# Fitting a nanobody to a DUF2513 protein

The target is a DUF2513 domain-containing protein from Gammaproteobacteria. The site in question spans several helices, the loops beside them and a stretch of strand, with a mix of charged and hydrophobic side chains.

Target sequence: MYDIHIEEFYRDCAVVLLQLYQSFPVKSSVFVEDVAGPDNPDEFGLHSPRFQACFGAMLWLESEGYMSFESTLRQEAIEQATLSALGLRLLNHLSDELAEEDNKLPNVEILRIALKNGTSTHLARLMIHLFSEYKNK

Starting nanobody sequence: EVQLVESGGGVVQPGGSLRLSCAASGFTVSDYGISWVRQAPGKGPEWVSRIFANTDIKYYADSVKGRFTISRDNSKNTLYLQMNSLRPEDTALYYCARWDYDEGNYASSSQGTLVTVSS

Co-folded model of the target and the binder:
Amino acid sequence: MYDIHIEEFYRDCAVVLLQLYQSFPVKSSVFVEDVAGPDNPDEFGLHSPRFQACFGAMLWLESEGYMSFESTLRQEAIEQATLSALGLRLLNHLSDELAEEDNKLPNVEILRIALKNGTSTHLARLMIHLFSEYKNK
Amino acid sequence: EVQLVESGGGVVQPGGSLRLSCAASGFTVSDYGISWVRQAPGKGPEWVSRIFANTDIKYYADSVKGRFTISRDNSKNTLYLQMNSLRPEDTALYYCARWDYDEGNYASSSQGTLVTVSS
């Protein structure tokens, strides 16, 4: 339903946020290869546009206030990254979005389920909703 | 089943050397980026070094650059960390880690290998 690169963007955001949640509150490195998958440089030594777009998603998450990091390792990783208060609220808020049972689930669990079993369009709709609900201004 | 088993740790004096090994099973080491991570007593995990999938591109934290060398032997499905000019601040539990896309977490040994550098 959305352009492929936009659905990839939302998927990359979800994976980065989940990695940071796993290590929260301990700061950690996030490698683009771990989010976008393995990528061999082309004959000119350049990574794919897909790989570079994933790094851009990490910068966007910091720019929009969902996480912070202290430095980058070239354009291949962010270092000393952790969730912001906004990012943590986004992931911990309880939602009835997967009403398979009477119990509410935190958004992080809904995202884990969507990454494992959902379509890229479904995940993008979830991320659009979450970023809309948990946006400062 | 993905498994990573670290070995080669021990007690060494400052200026000494050690070589750590990370034996992998359940996957081919060249198909994934794999990192060495360390955790000193009372501190959070610190990324040390990484080798990227299907290339010999390597990265090192500034604190170990020039002293540590990451490598892999694809015939033995094993990753290595050669640690030279060891310092007391290199004392930590060392483990290797690979992201598991299917489980949404890092595959790593729960045990790691302990390196102690003391005079």

Residues are numbered sequentially along each chain, without an antibody numbering scheme. All structures and outcomes here are computed predictions, not measurements, and real binding may differ. Each design is made from, and compared with, the best one so far, called the baseline.

## Around the target's Glu33 and Asp34

The first design carries Y101F, and predicted affinity increases. The binder's Tyr101 packs against the target's Asp34 and hydrogen-bonds to the backbone of Glu33 and Asp34. Phe101 gives up those bonds but spreads its packing across Asp34, Val35 and Gly37. That broader fit seems to outweigh the losses, which include a backbone hydrogen bond from the binder's Gly33 to the target's Glu33. Y101F is carried forward.

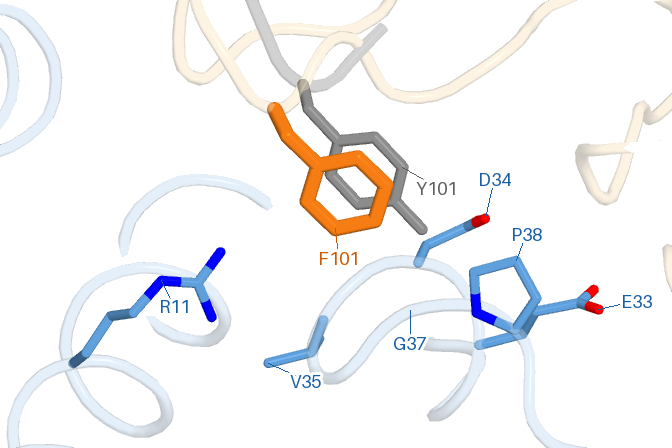
Y101F, with the old side chain in gray, the new one in orange, and target residues including Asp34, Val35 and Gly37 in blue. Dashes in these pictures mark polar contacts in a single prediction; a bond that most other predictions lack is treated as absent in the text.

With R50K, computed binding goes down sharply. The binder's Arg50 lies against the target's Phe31 and forms salt bridges with Glu33 and Asp34. With lysine there, the nanobody has no reliable placement on the target. Lysine keeps the charge but lacks arginine's flat, forked tip, which may matter in this version of the binder. Arg50 stays.

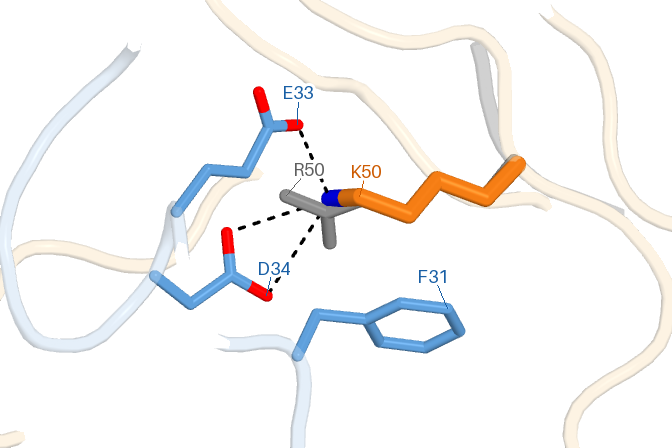
R50K beside the target's Phe31, Glu33 and Asp34.

Together, G33Y and T55E are predicted to impair binding severely. In the baseline, the binder's Gly33 just grazes the target's Glu33, and Thr55 makes no lasting contact. The variant yields no dependable complex to inspect. A tyrosine could crowd the interface, or a glutamate could be repelled by the acidic surface, but the two effects cannot be separated.

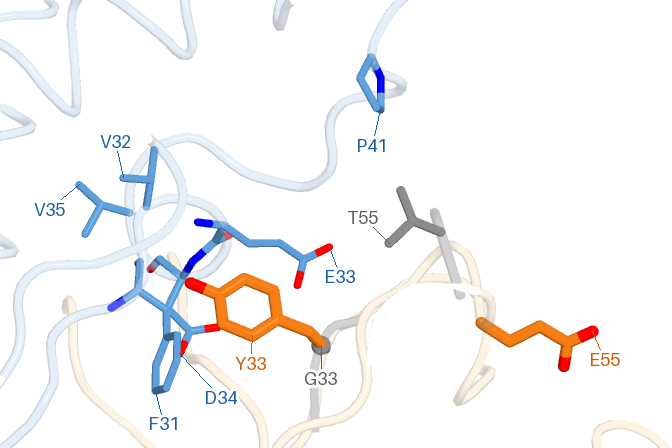
G33Y and T55E overlaid on the baseline pose, near the target's Phe31, Glu33, Asp34 and Pro41.

## The helical face and the acidic patch

The next design pairs F101N with G104L, and predicted affinity increases greatly. Where the binder's Gly104 only brushes the target's Leu18, Leu104 nestles against Leu18, Leu115 and Lys116. Two leucines and the hydrocarbon stem of a lysine make natural partners for a nonpolar side chain.

Meanwhile, the binder's Asn101 trades the ring's packing for a hydrogen bond to the backbone of the target's Asp34. The binder's Trp99 and Tyr106 lose their hydrogen bonds to that residue, while its Tyr59 gains packing with the target's Glu76. Leucine is a plausible source of the gain, though neither mutation is tested alone. Both enter the baseline.

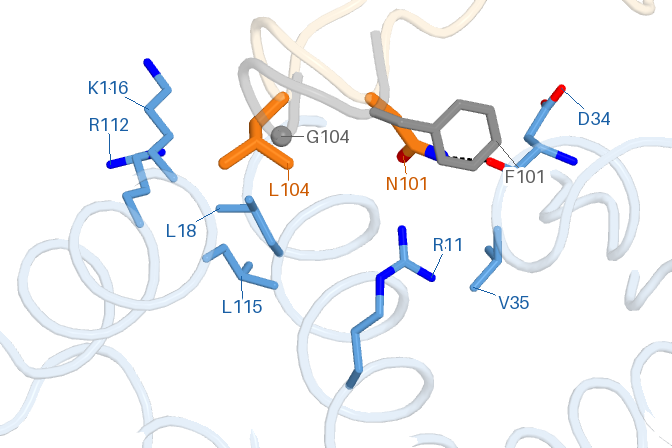
F101N and G104L with the target's Leu18, Asp34, Val35, Leu115 and Lys116.

Combining R50W and I57L sends computed binding far down. The baseline has Arg50 bridging the target's acidic pair and Ile57 resting on the target's Pro41, whereas the variant cannot be placed with confidence. Bulky, neutral tryptophan cannot form salt bridges, so it is a likelier cause than the conservative leucine swap.

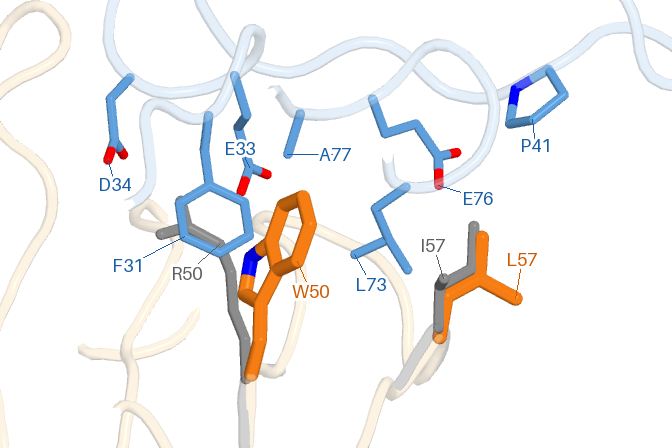
R50W and I57L superimposed on the baseline pose, with the target's Phe31, Glu33, Asp34 and Pro41.

I57T with E103F leaves predicted affinity about the same. The binder's shorter Thr57 loses the packing on the target's Pro41 and only skims Glu76. Binder position 103 hardly reaches the target's Lys116, whether as glutamate or phenylalanine, and the binder's Gly33 regains its hydrogen bond to Glu33. Neither mutated side chain appears to carry much load, and neither mutation is kept.

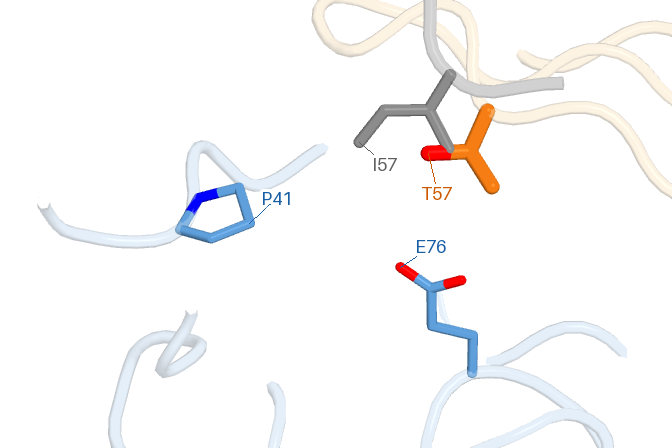
I57T with the target's Pro41 and Glu76.

R50I is predicted to impair binding heavily, and no convincing bound arrangement emerges. Isoleucine could in principle offer the target's Phe31 a nonpolar surface, but it has no charge for Glu33 and Asp34. Hydrophobicity alone seems a poor substitute for Arg50's salt bridges.

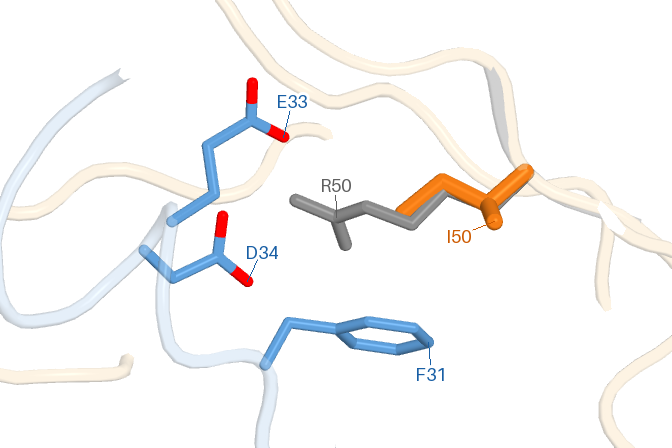
R50I laid over the baseline pose, beside the target's Phe31, Glu33 and Asp34.

## The Asn40 loop and the neighboring acids

After N54K, computed binding is essentially unchanged. Asparagine and lysine alike make only glancing contact with the target's Asn40, so the added charge finds no acidic partner. New contacts elsewhere, from the binder's Tyr59 to the target's Arg74 and from Asn101 to the target's Val35 backbone, bring no clear benefit. The baseline keeps Asn54.

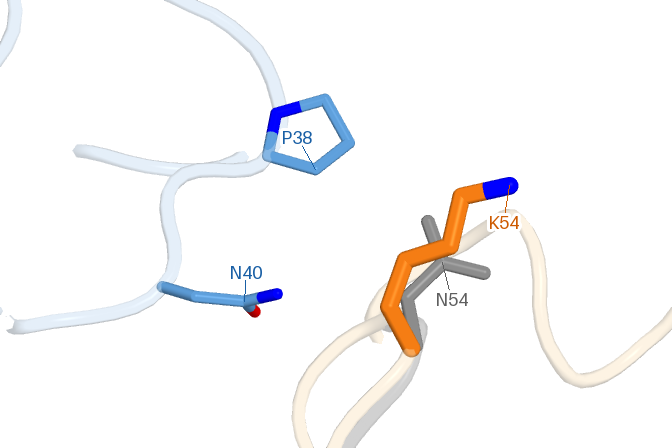
N54K near the target's Pro38 and Asn40.

Predicted affinity decreases steeply with R50S. Serine is neutral and probably too short to reproduce either Arg50's packing on the target's Phe31 or its links to Glu33 and Asp34. The nanobody's position on the target becomes uncertain.

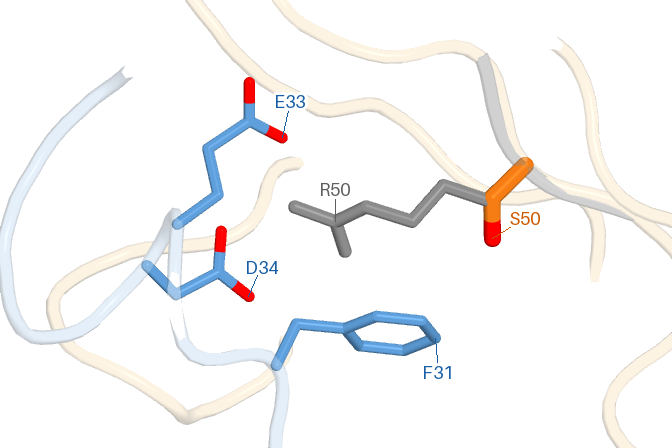
R50S overlaid on the baseline pose, with the target's Phe31, Glu33 and Asp34.

R50K comes up again, now in the baseline containing Asn101 and Leu104, and computed binding holds roughly steady. The binder's Lys50 keeps the salt bridges to the target's Glu33 and Asp34 and packs against Phe31 and Glu33. Positive charge can apparently suffice here, perhaps because the extra grip on the helical face steadies the complex. The same mutation can thus fare very differently in two backgrounds. With nothing gained, Arg50 remains.

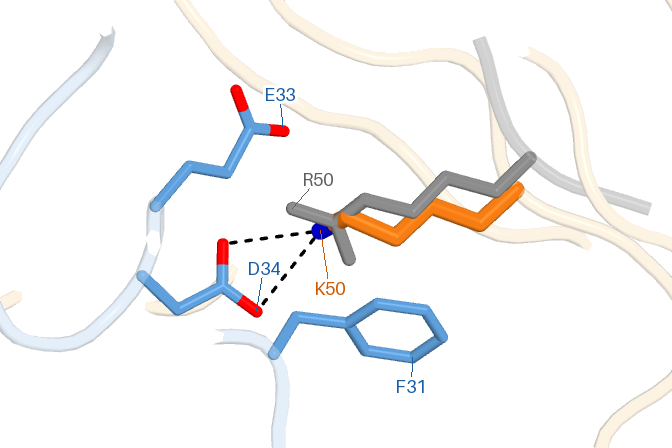
R50K among the target's Phe31, Glu33 and Asp34.

## From the target's Leu18 across to Glu33

With L104D, predicted affinity decreases. The binder's Asp104 leaves the target's Leu18, Leu115 and Lys116 and forms a salt bridge with Arg11 instead. Farther off, the binder's Tyr59 loses its hold on the target's Glu76 and packs against Phe31 and Glu79. The new ion pair does not seem to repay these losses, which supports keeping leucine.

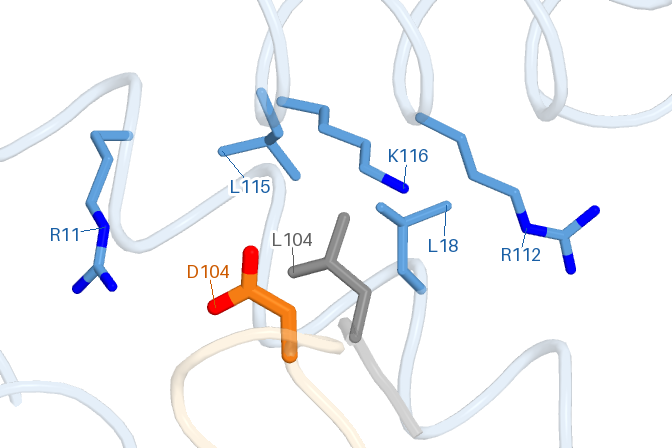
L104D with the target's Arg11, Leu18, Arg112, Leu115 and Lys116.

Computed binding goes down a long way with G33H. The binder's Gly33 lightly touches the target's Glu33 and Asp34, and the histidine variant gives no trustworthy complex. Considered alongside the earlier tyrosine design, this single mutation suggests there is little room for a ring here.

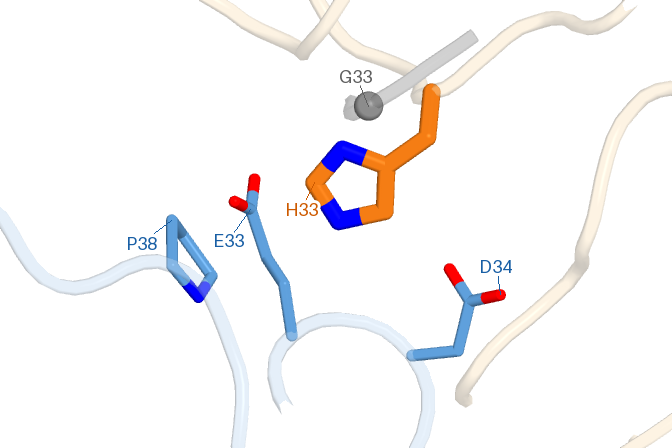
G33H superimposed on the baseline pose, near the target's Glu33, Asp34 and Pro38.

## The target's Glu76, Pro38 and Val35

F52R and N101F together are predicted to improve binding. The binder's Phe52 packs against the target's Phe31, Glu33 and Glu76, a neutral ring beside two acids. Arg52 forms salt bridges with both glutamates and hydrogen-bonds to the target's Asp39 backbone. Unlike Lys54, this positive charge has partners within reach.

The restored Phe101 again packs against the target's Asp34 and Val35, and the binder's Trp99 and Tyr106 recover their hydrogen bonds to Asp34. Either mutation could contribute, and both join the baseline.

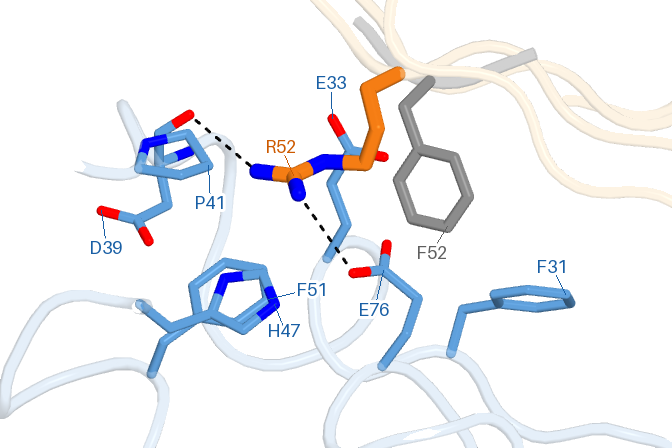
F52R with the target's Phe31, Glu33, Asp39 and Glu76.

For D31E plus A53P, predicted affinity decreases dramatically. The binder's Asp31 has only marginal contact with the target's Pro38, and Glu31 has no stable partner. The binder's Pro53 keeps alanine's packing on Pro38 but loses the backbone hydrogen bond to the target's Glu33, as expected for a residue with no backbone NH. The bonds from Trp99 and Tyr106 to the target's Asp34 also vanish. Proline is the stronger suspect, though it is not tested alone.

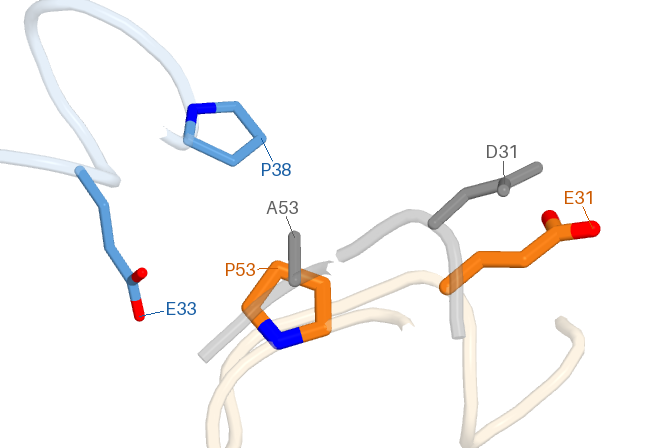
D31E and A53P near the target's Glu33 and Pro38.

When I57T accompanies F101Q, computed binding goes down. The binder's Thr57 lets go of the target's Pro41, and Gln101 packs against the target's Val15 in place of Asp34 and Val35. The binder's Trp99 and Tyr106 again lose their hydrogen bonds to Asp34, as they do with Asn101. Since I57T is tolerated in an earlier pairing, losing the ring is the more probable cause. The baseline stands.

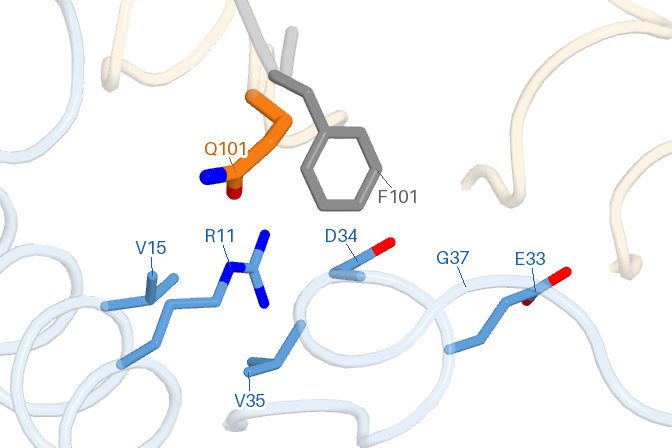
F101Q with the target's Val15, Asp34, Val35 and Gly37.

## What this target wants from a binder

The best design overall differs from the start by F52R, Y101F and G104L. Its predicted affinity is far higher, and its interface is modelled with confidence.

Final nanobody sequence: EVQLVESGGGVVQPGGSLRLSCAASGFTVSDYGISWVRQAPGKGPEWVSRIRANTDIKYYADSVKGRFTISRDNSKNTLYLQMNSLRPEDTALYYCARWDFDELNYASSSQGTLVTVSS

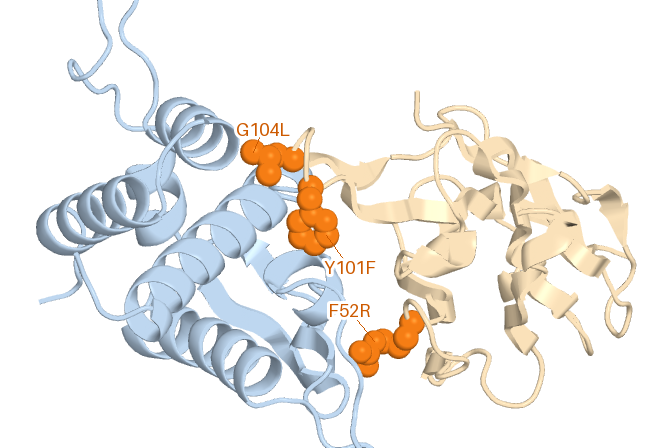
The final complex, with the target in pale blue, the binder in pale orange and the side chains that differ from the start as orange spheres.

The predictions favor positive charge aimed directly at the target's acids: binder Arg50 for Glu33 and Asp34, and Arg52 for Glu33 and Glu76. Lysine can stand in at 50, but in only one of the two backgrounds tried.

They also favor nonpolar packing beside those charges, with Leu104 against the target's Leu18, Arg112, Leu115 and Lys116, and Phe101 over its Asp34 and Val35. The binder's Trp47, Tyr59, Trp99 and Tyr106 add further contacts, though no design tests their importance. Binder positions 54, 57 and 103 look more forgiving.

The predictions argue against a neutral residue at binder position 50, a bulky ring at 33 and aspartate at 104. On the weaker evidence of paired mutations, they also disfavor glutamine at 101 and proline at 53, where alanine keeps a backbone hydrogen bond to the target's Glu33.